# Substitutions in a nanobody against a NUDIX domain-containing protein

The starting design is a nanobody (VHH) that sits against aromatic and charged side chains of its target, a NUDIX domain-containing protein, using all three CDR loops and part of its framework.

Starting nanobody: QVQLVESGGGLVQAGGSLRLSCAASGSISGLIGMGWYRQAPGKQRELVAVIISDGSIYYADSVEGRSTISSDNAKNTVYLQLSSLKPEDTAVYYCNAGQRSPVRRSDYRDYWGQGTQVTVSS

Target: MSALQQESCDGDGWAFCAQGHRHWGVFGASGLLVRHRDENAVERILLQHRAAWSHYGGTWGVPGGARRPAETAEQAARREAAEESDLDTTSLPVTGEFVDDHGGWSYTTVVVRAHLAVPVAARGGESVELRWVRADRLHELELHPGFAASWPHLRDRG

Numbering is sequential along each chain. The binder's Ile32, Leu47, Val50, Ile52 and Tyr58 cover a strand surface formed by target Trp14, Phe16 and Trp24. Binder Tyr37 and Asn96 hydrogen-bond to target Arg22, while CDR3 makes salt bridges across the site. Every structure and binding effect described here is computed, not measured.

## Round 1: Asp107Leu + Tyr108Arg

In CDR3, Asp107 forms a salt bridge with target Arg50 but lies near the like-charged Glu126. Binder Tyr108 rests among target Trp14, Trp24, His55 and Arg22, hydrogen-bonding to the last. How do leucine and arginine fare in their places?

The variant ranks far worse and has no reliable pose. Losing the salt bridge and bringing a positive charge toward target Arg22 may both contribute.

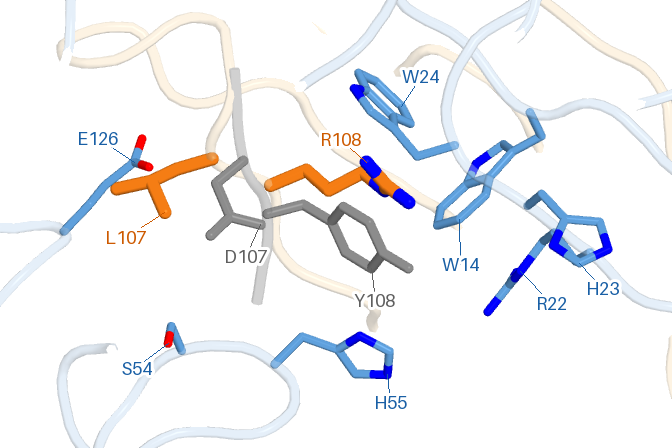
Asp107Leu + Tyr108Arg, with old side chains gray, new ones orange, and target residues including Arg22, Trp24 and His55 blue. These views use one predicted model apiece and draw its polar contacts as dashes; the text follows the consensus of the predictions, so the two can differ.

## Round 2: Gly98Lys + Arg109Val

Also in CDR3, Gly98 grazes target Trp14, and Arg109 lies against target Trp53. What if they become lysine and valine?

The modelled interface deteriorates sharply, leaving the placement uncertain. Lysine may not fit where glycine sits, and valine may be too short to cover the Trp53 ring.

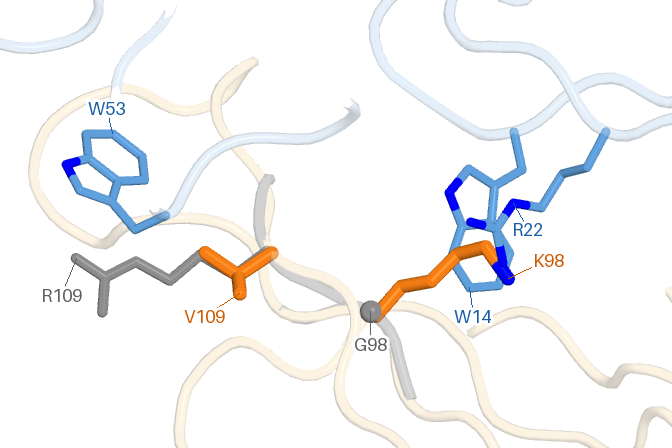
Gly98Lys + Arg109Val, overlaid on the parent pose near target Trp14, Arg22 and Trp53.

## Round 3: Tyr108Leu + Arg109Trp

Can leucine replace Tyr108 against target Trp14, Arg22, Trp24 and His55, while tryptophan replaces Arg109 against target Trp53?

This pair underperforms badly in silico, and no dependable pose emerges. Leucine cannot make tyrosine's side-chain hydrogen bond, and a rigid indole may fit less easily than arginine.

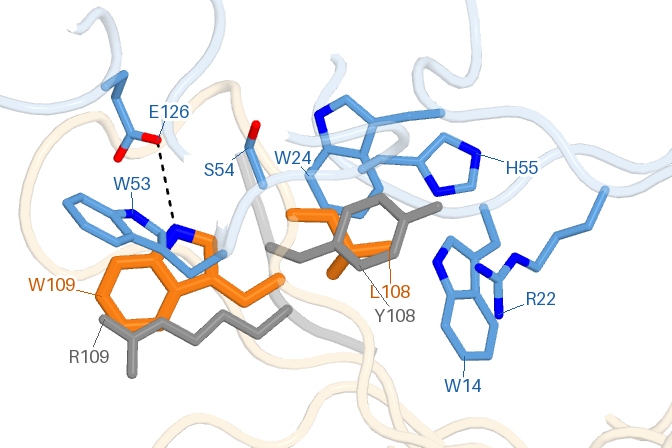
Tyr108Leu + Arg109Trp beside target Trp14, Arg22, Trp24 and Trp53.

## Round 4: Gly33Asn + Tyr108Val

Gly33 in CDR1 brushes target Trp14, a ring that binder Tyr108 also contacts. What follows from asparagine at 33 and valine at 108?

The design comes out far behind in the prediction, without a trustworthy pose. Asparagine could crowd CDR1, or valine could leave tyrosine's space unfilled.

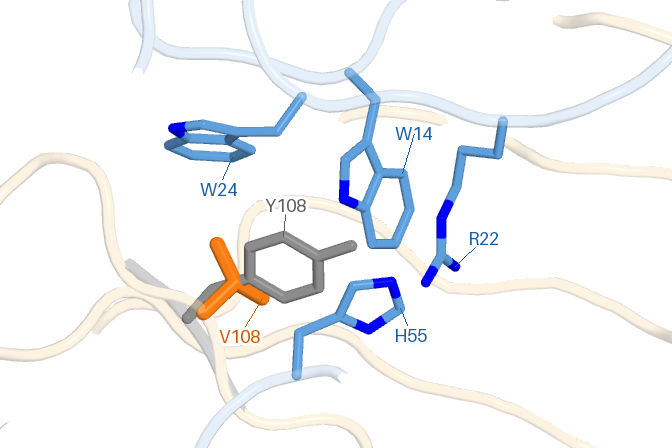
Tyr108Val, overlaid on the parent pose among target Trp14, Arg22, Trp24 and His55.

## Round 5: Ile52Met + Arg100Gln

Ile52 in CDR2 touches target Trp14 and Phe16, and Arg100 in CDR3 pairs with target Asp10 and Asp12. What do methionine and glutamine change?

Together they are predicted to be harmless but no help, so the parent sequence stays. Met52 keeps both aromatic partners, Gln100 only skims target Asp12 and Trp24, and binder Tyr37 loses its hydrogen bond to target Arg22. The Arg100 salt bridges look dispensable, unless methionine offsets their loss.

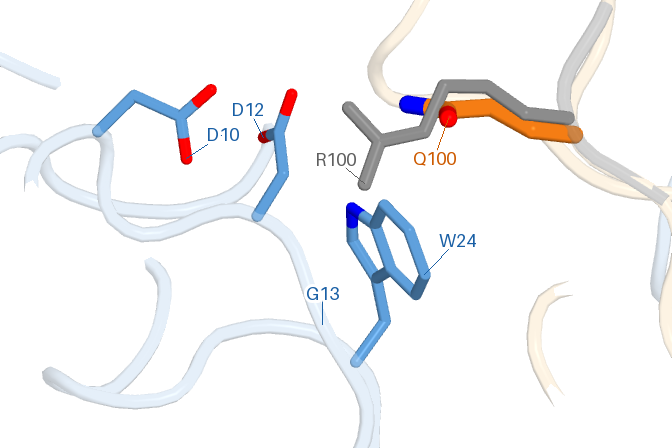
Arg100Gln near target Asp10, Asp12 and Trp24.

## Round 6: Tyr58Trp

Tyr58 in CDR2 leans on target Phe16. How does tryptophan compare?

The modelled interface improves, and this variant becomes the parent sequence. Trp58 retains target Phe16 and also reaches Gly20. The larger ring probably buries more surface, helped by the close approach that a glycine allows.

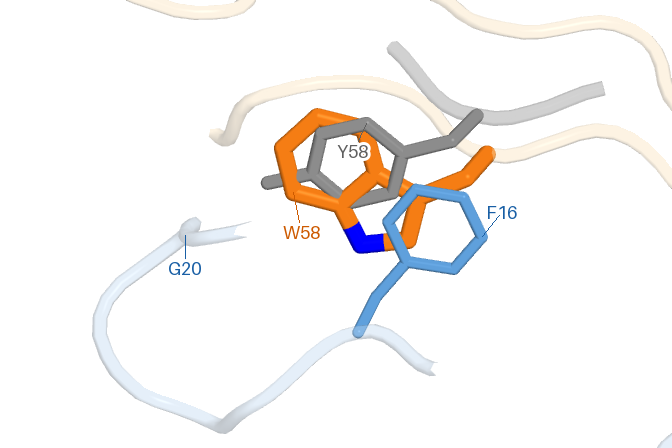
Tyr58Trp with target Phe16 and Gly20.

## Round 7: Ile32Thr + Trp58Gln

Ile32 in CDR1 contacts target Trp14 and Trp24, while Trp58 covers target Phe16 and Gly20. What happens with threonine and glutamine?

The pair is predicted to be very harmful, with no clear binding pose. Both side chains are smaller and more polar, so they likely cover the target's rings poorly.

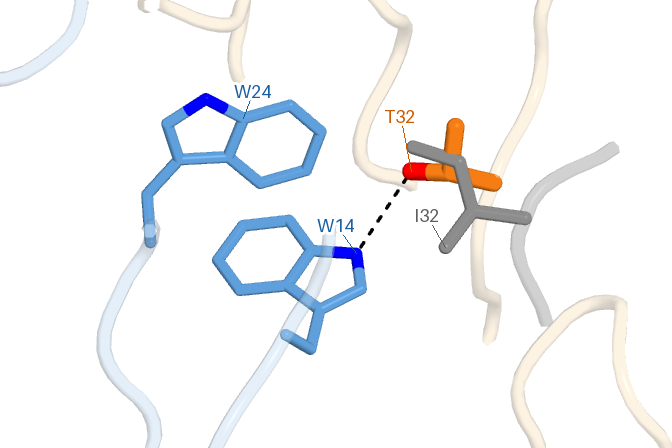
Ile32Thr beside target Trp14 and Trp24.

## Round 8: Asp54Ile + Trp58Thr

In CDR2, Asp54 scarcely meets target Glu7, and Trp58 spans target Phe16 and Gly20. Where do isoleucine and threonine leave the design?

It ranks worse. In a shifted pose, Ile54 touches target Val26 and makes a backbone hydrogen bond to Gln6, while Thr58 keeps only target Phe16. Binder Leu31, Arg104 and Arg105 gain contacts, but Ile52 leaves target Phe16. Thinner coverage around Phe16 plausibly outweighs the additions.

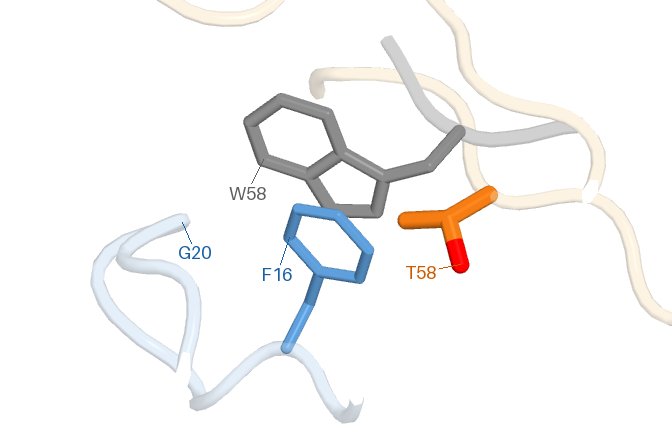
Trp58Thr with target Phe16 and Gly20.

## Round 9: Asp110Tyr

Asp110, late in CDR3, forms a salt bridge with target Arg22. What does tyrosine do here?

This substitution alone puts the design far behind in the prediction, and its pose becomes uncertain. The likely cause is the loss of arginine's charge partner, perhaps compounded by the ring's bulk.

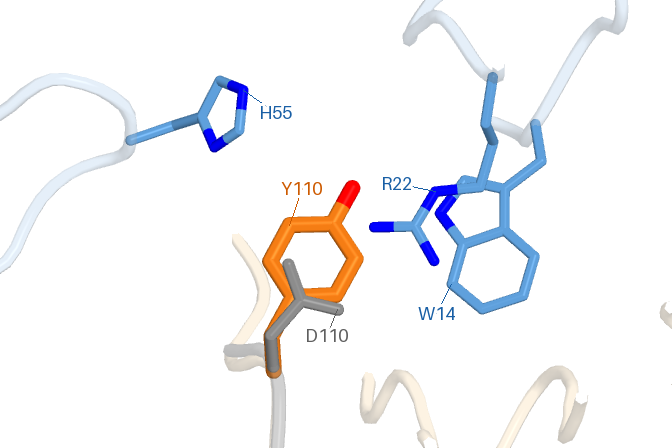
Asp110Tyr, overlaid on the parent pose near target Trp14, Arg22 and His55.

## Round 10: Arg100Tyr + Ser106Ala

In the current parent sequence, CDR3 residues Arg100 and Ser106 only graze target Asp12 and Trp24. How do tyrosine and alanine perform?

They underperform severely in silico, yielding no reliable pose. Such light contacts do not explain so large a drop.

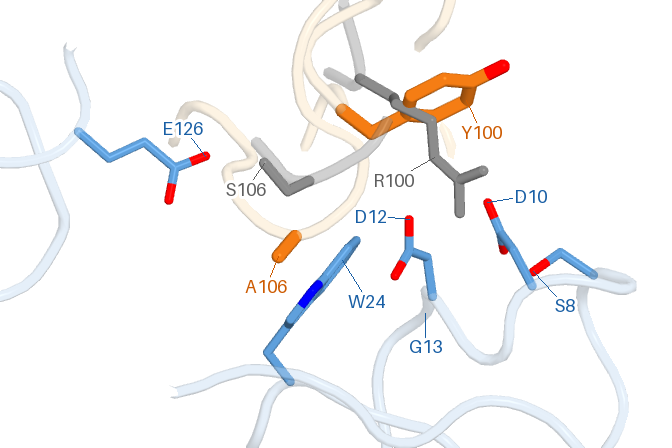
Arg100Tyr + Ser106Ala, overlaid on the parent pose near target Asp10, Asp12, Trp24 and Glu126.

## Round 11: Gly98Ile + Tyr108Lys

Gly98 just reaches target Trp14, and Tyr108 now lies on target Trp14 and Trp24 while hydrogen-bonding to Arg22. What comes of isoleucine and lysine?

The design ranks far worse and cannot be placed with confidence. Crowding at 98 and repulsion between lysine and target Arg22 are both plausible.

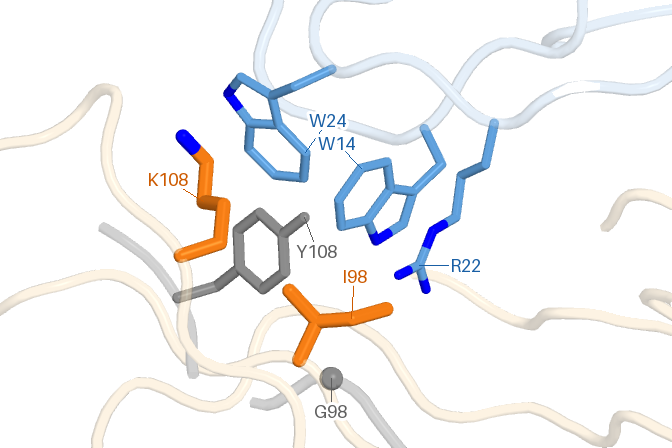
Gly98Ile + Tyr108Lys among target Trp14, Arg22 and Trp24.

## Round 12: Gly98Tyr

What if Gly98, with its faint contact to target Trp14, changes alone to tyrosine?

The modelled interface deteriorates greatly, and no dependable pose remains. Together with the lysine and isoleucine variants, this suggests that the position lacks room for a large side chain or needs glycine's backbone freedom.

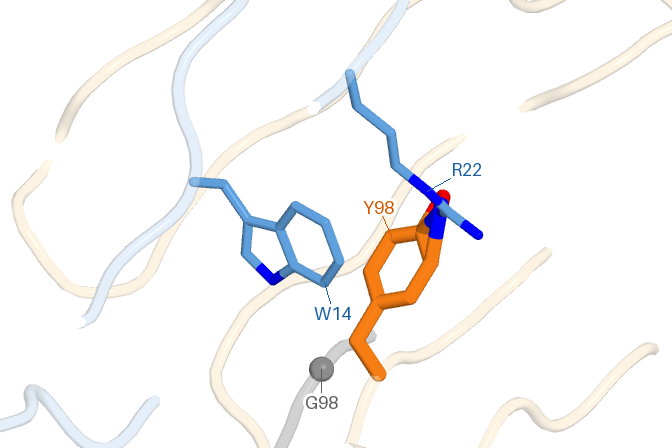
Gly98Tyr beside target Trp14 and Arg22.

## Round 13: Ile52Gln + Tyr108Pro

Ile52 now touches target Phe16, while Tyr108 engages target Trp14, Trp24 and Arg22. What is the effect of glutamine and proline?

The pair comes out ahead in the prediction and is carried forward. The pose shifts, with Gln52 lying against target Trp14 and hydrogen-bonding to its backbone, and Pro108 resting on target Trp24. Tyrosine at 108 is therefore replaceable in this setting. The new bond may help, or proline may stiffen CDR3 usefully, but neither substitution is tested alone.

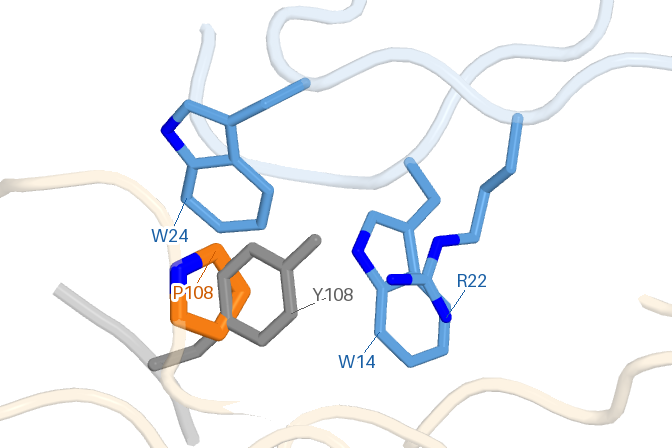
Tyr108Pro with target Trp14, Arg22 and Trp24.

## Round 14: Ile32Tyr + Gly33Pro

In CDR1, Ile32 sits against target Trp14 and Trp24, and Gly33 brushes target Leu4 and Trp14. How does the loop take tyrosine and proline?

The change is predicted to be strongly harmful, leaving the pose unresolved. Tyrosine may overfill the space, and proline may forbid a backbone shape that glycine permits.

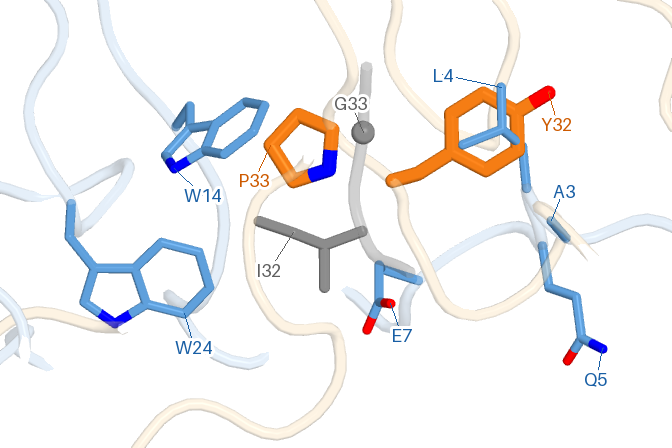
Ile32Tyr + Gly33Pro, overlaid on the parent pose near target Leu4, Trp14 and Trp24.

## Round 15: Ser106Phe + Asp110Tyr

Ser106 now hydrogen-bonds to target Glu126, while Asp110 pairs with target Arg22 and hydrogen-bonds to His55. What if they become phenylalanine and tyrosine?

The variant ranks far worse, with no credible pose. Asp110Tyr was already damaging alone and could account for this, so the effect of Ser106Phe remains unknown.

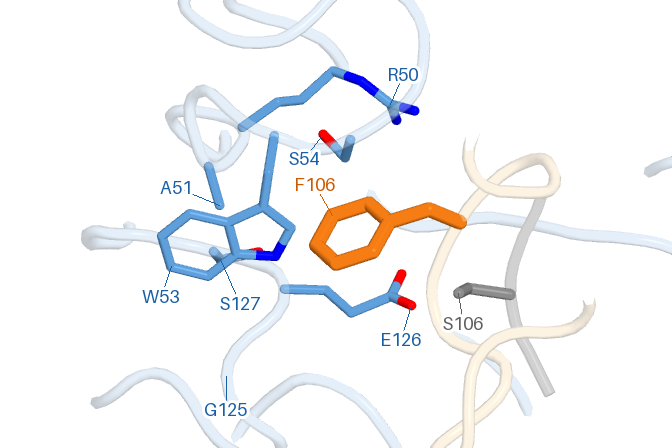
Ser106Phe, overlaid on the parent pose near target Arg50, Trp53 and Glu126.

## Round 16: Asn96Val + Asp107Glu

At the base of CDR3, Asn96 hydrogen-bonds to target Arg22. Binder Asp107 touches target Trp24 and His55 and forms a salt bridge with Arg50. How do valine and glutamate compare?

This variant outperforms the parent sequence in silico and replaces it. Glu107 keeps both ring contacts and trades the salt bridge for a hydrogen bond to target His55. Val96 hardly reaches target Arg22, but binder Tyr37 regains its bond to that residue. Glutamate's reach or valine's preference for strands may contribute, though their effects cannot be separated.

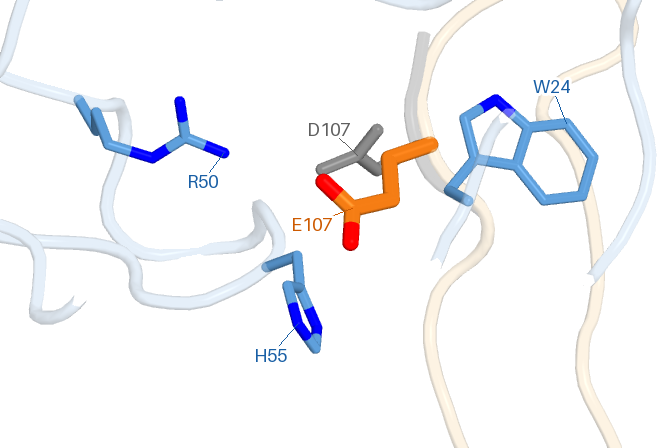
Asp107Glu with target Trp24, Arg50 and His55.

## Ile52Gln + Tyr58Trp + Asn96Val + Asp107Glu + Tyr108Pro

The best design carries these five substitutions, ranks far better than the start, and has a confidently predicted interface.

Final nanobody: QVQLVESGGGLVQAGGSLRLSCAASGSISGLIGMGWYRQAPGKQRELVAVIQSDGSIWYADSVEGRSTISSDNAKNTVYLQLSSLKPEDTAVYYCVAGQRSPVRRSEPRDYWGQGTQVTVSS

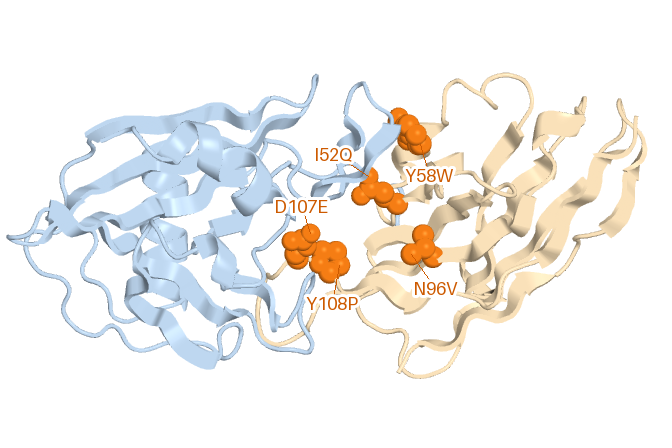
The final complex, with the target pale blue, the binder pale orange and the substituted side chains as orange spheres.

The predictions favor a binder that covers target Trp14, Phe16 and Trp24 with nonpolar side chains: Ile32, Leu47, Val50 and Trp58, the only substitution that improves the ranking in a round of its own. Gln52, which bonds to the target's backbone, is favored in combination with the compact Pro108.

Around this patch, they favor complementary polar groups. Target Arg22 takes a carboxylate from binder Asp110 and a hydrogen bond from Tyr37. Target His55 bonds to binder Glu107, favored alongside Val96. Binder Arg100, Arg104 and Arg105 meet the target's acidic loops, although the charge at 100 appears optional in the starting design.

The predictions argue most directly against bulk at binder Gly98 and against exchanging Asp110 for an aromatic ring. Paired substitutions give weaker grounds for avoiding smaller polar residues at 58 and positive charges at 108, and for leaving Ile32, Gly33, Ser106 and Arg109 as they are.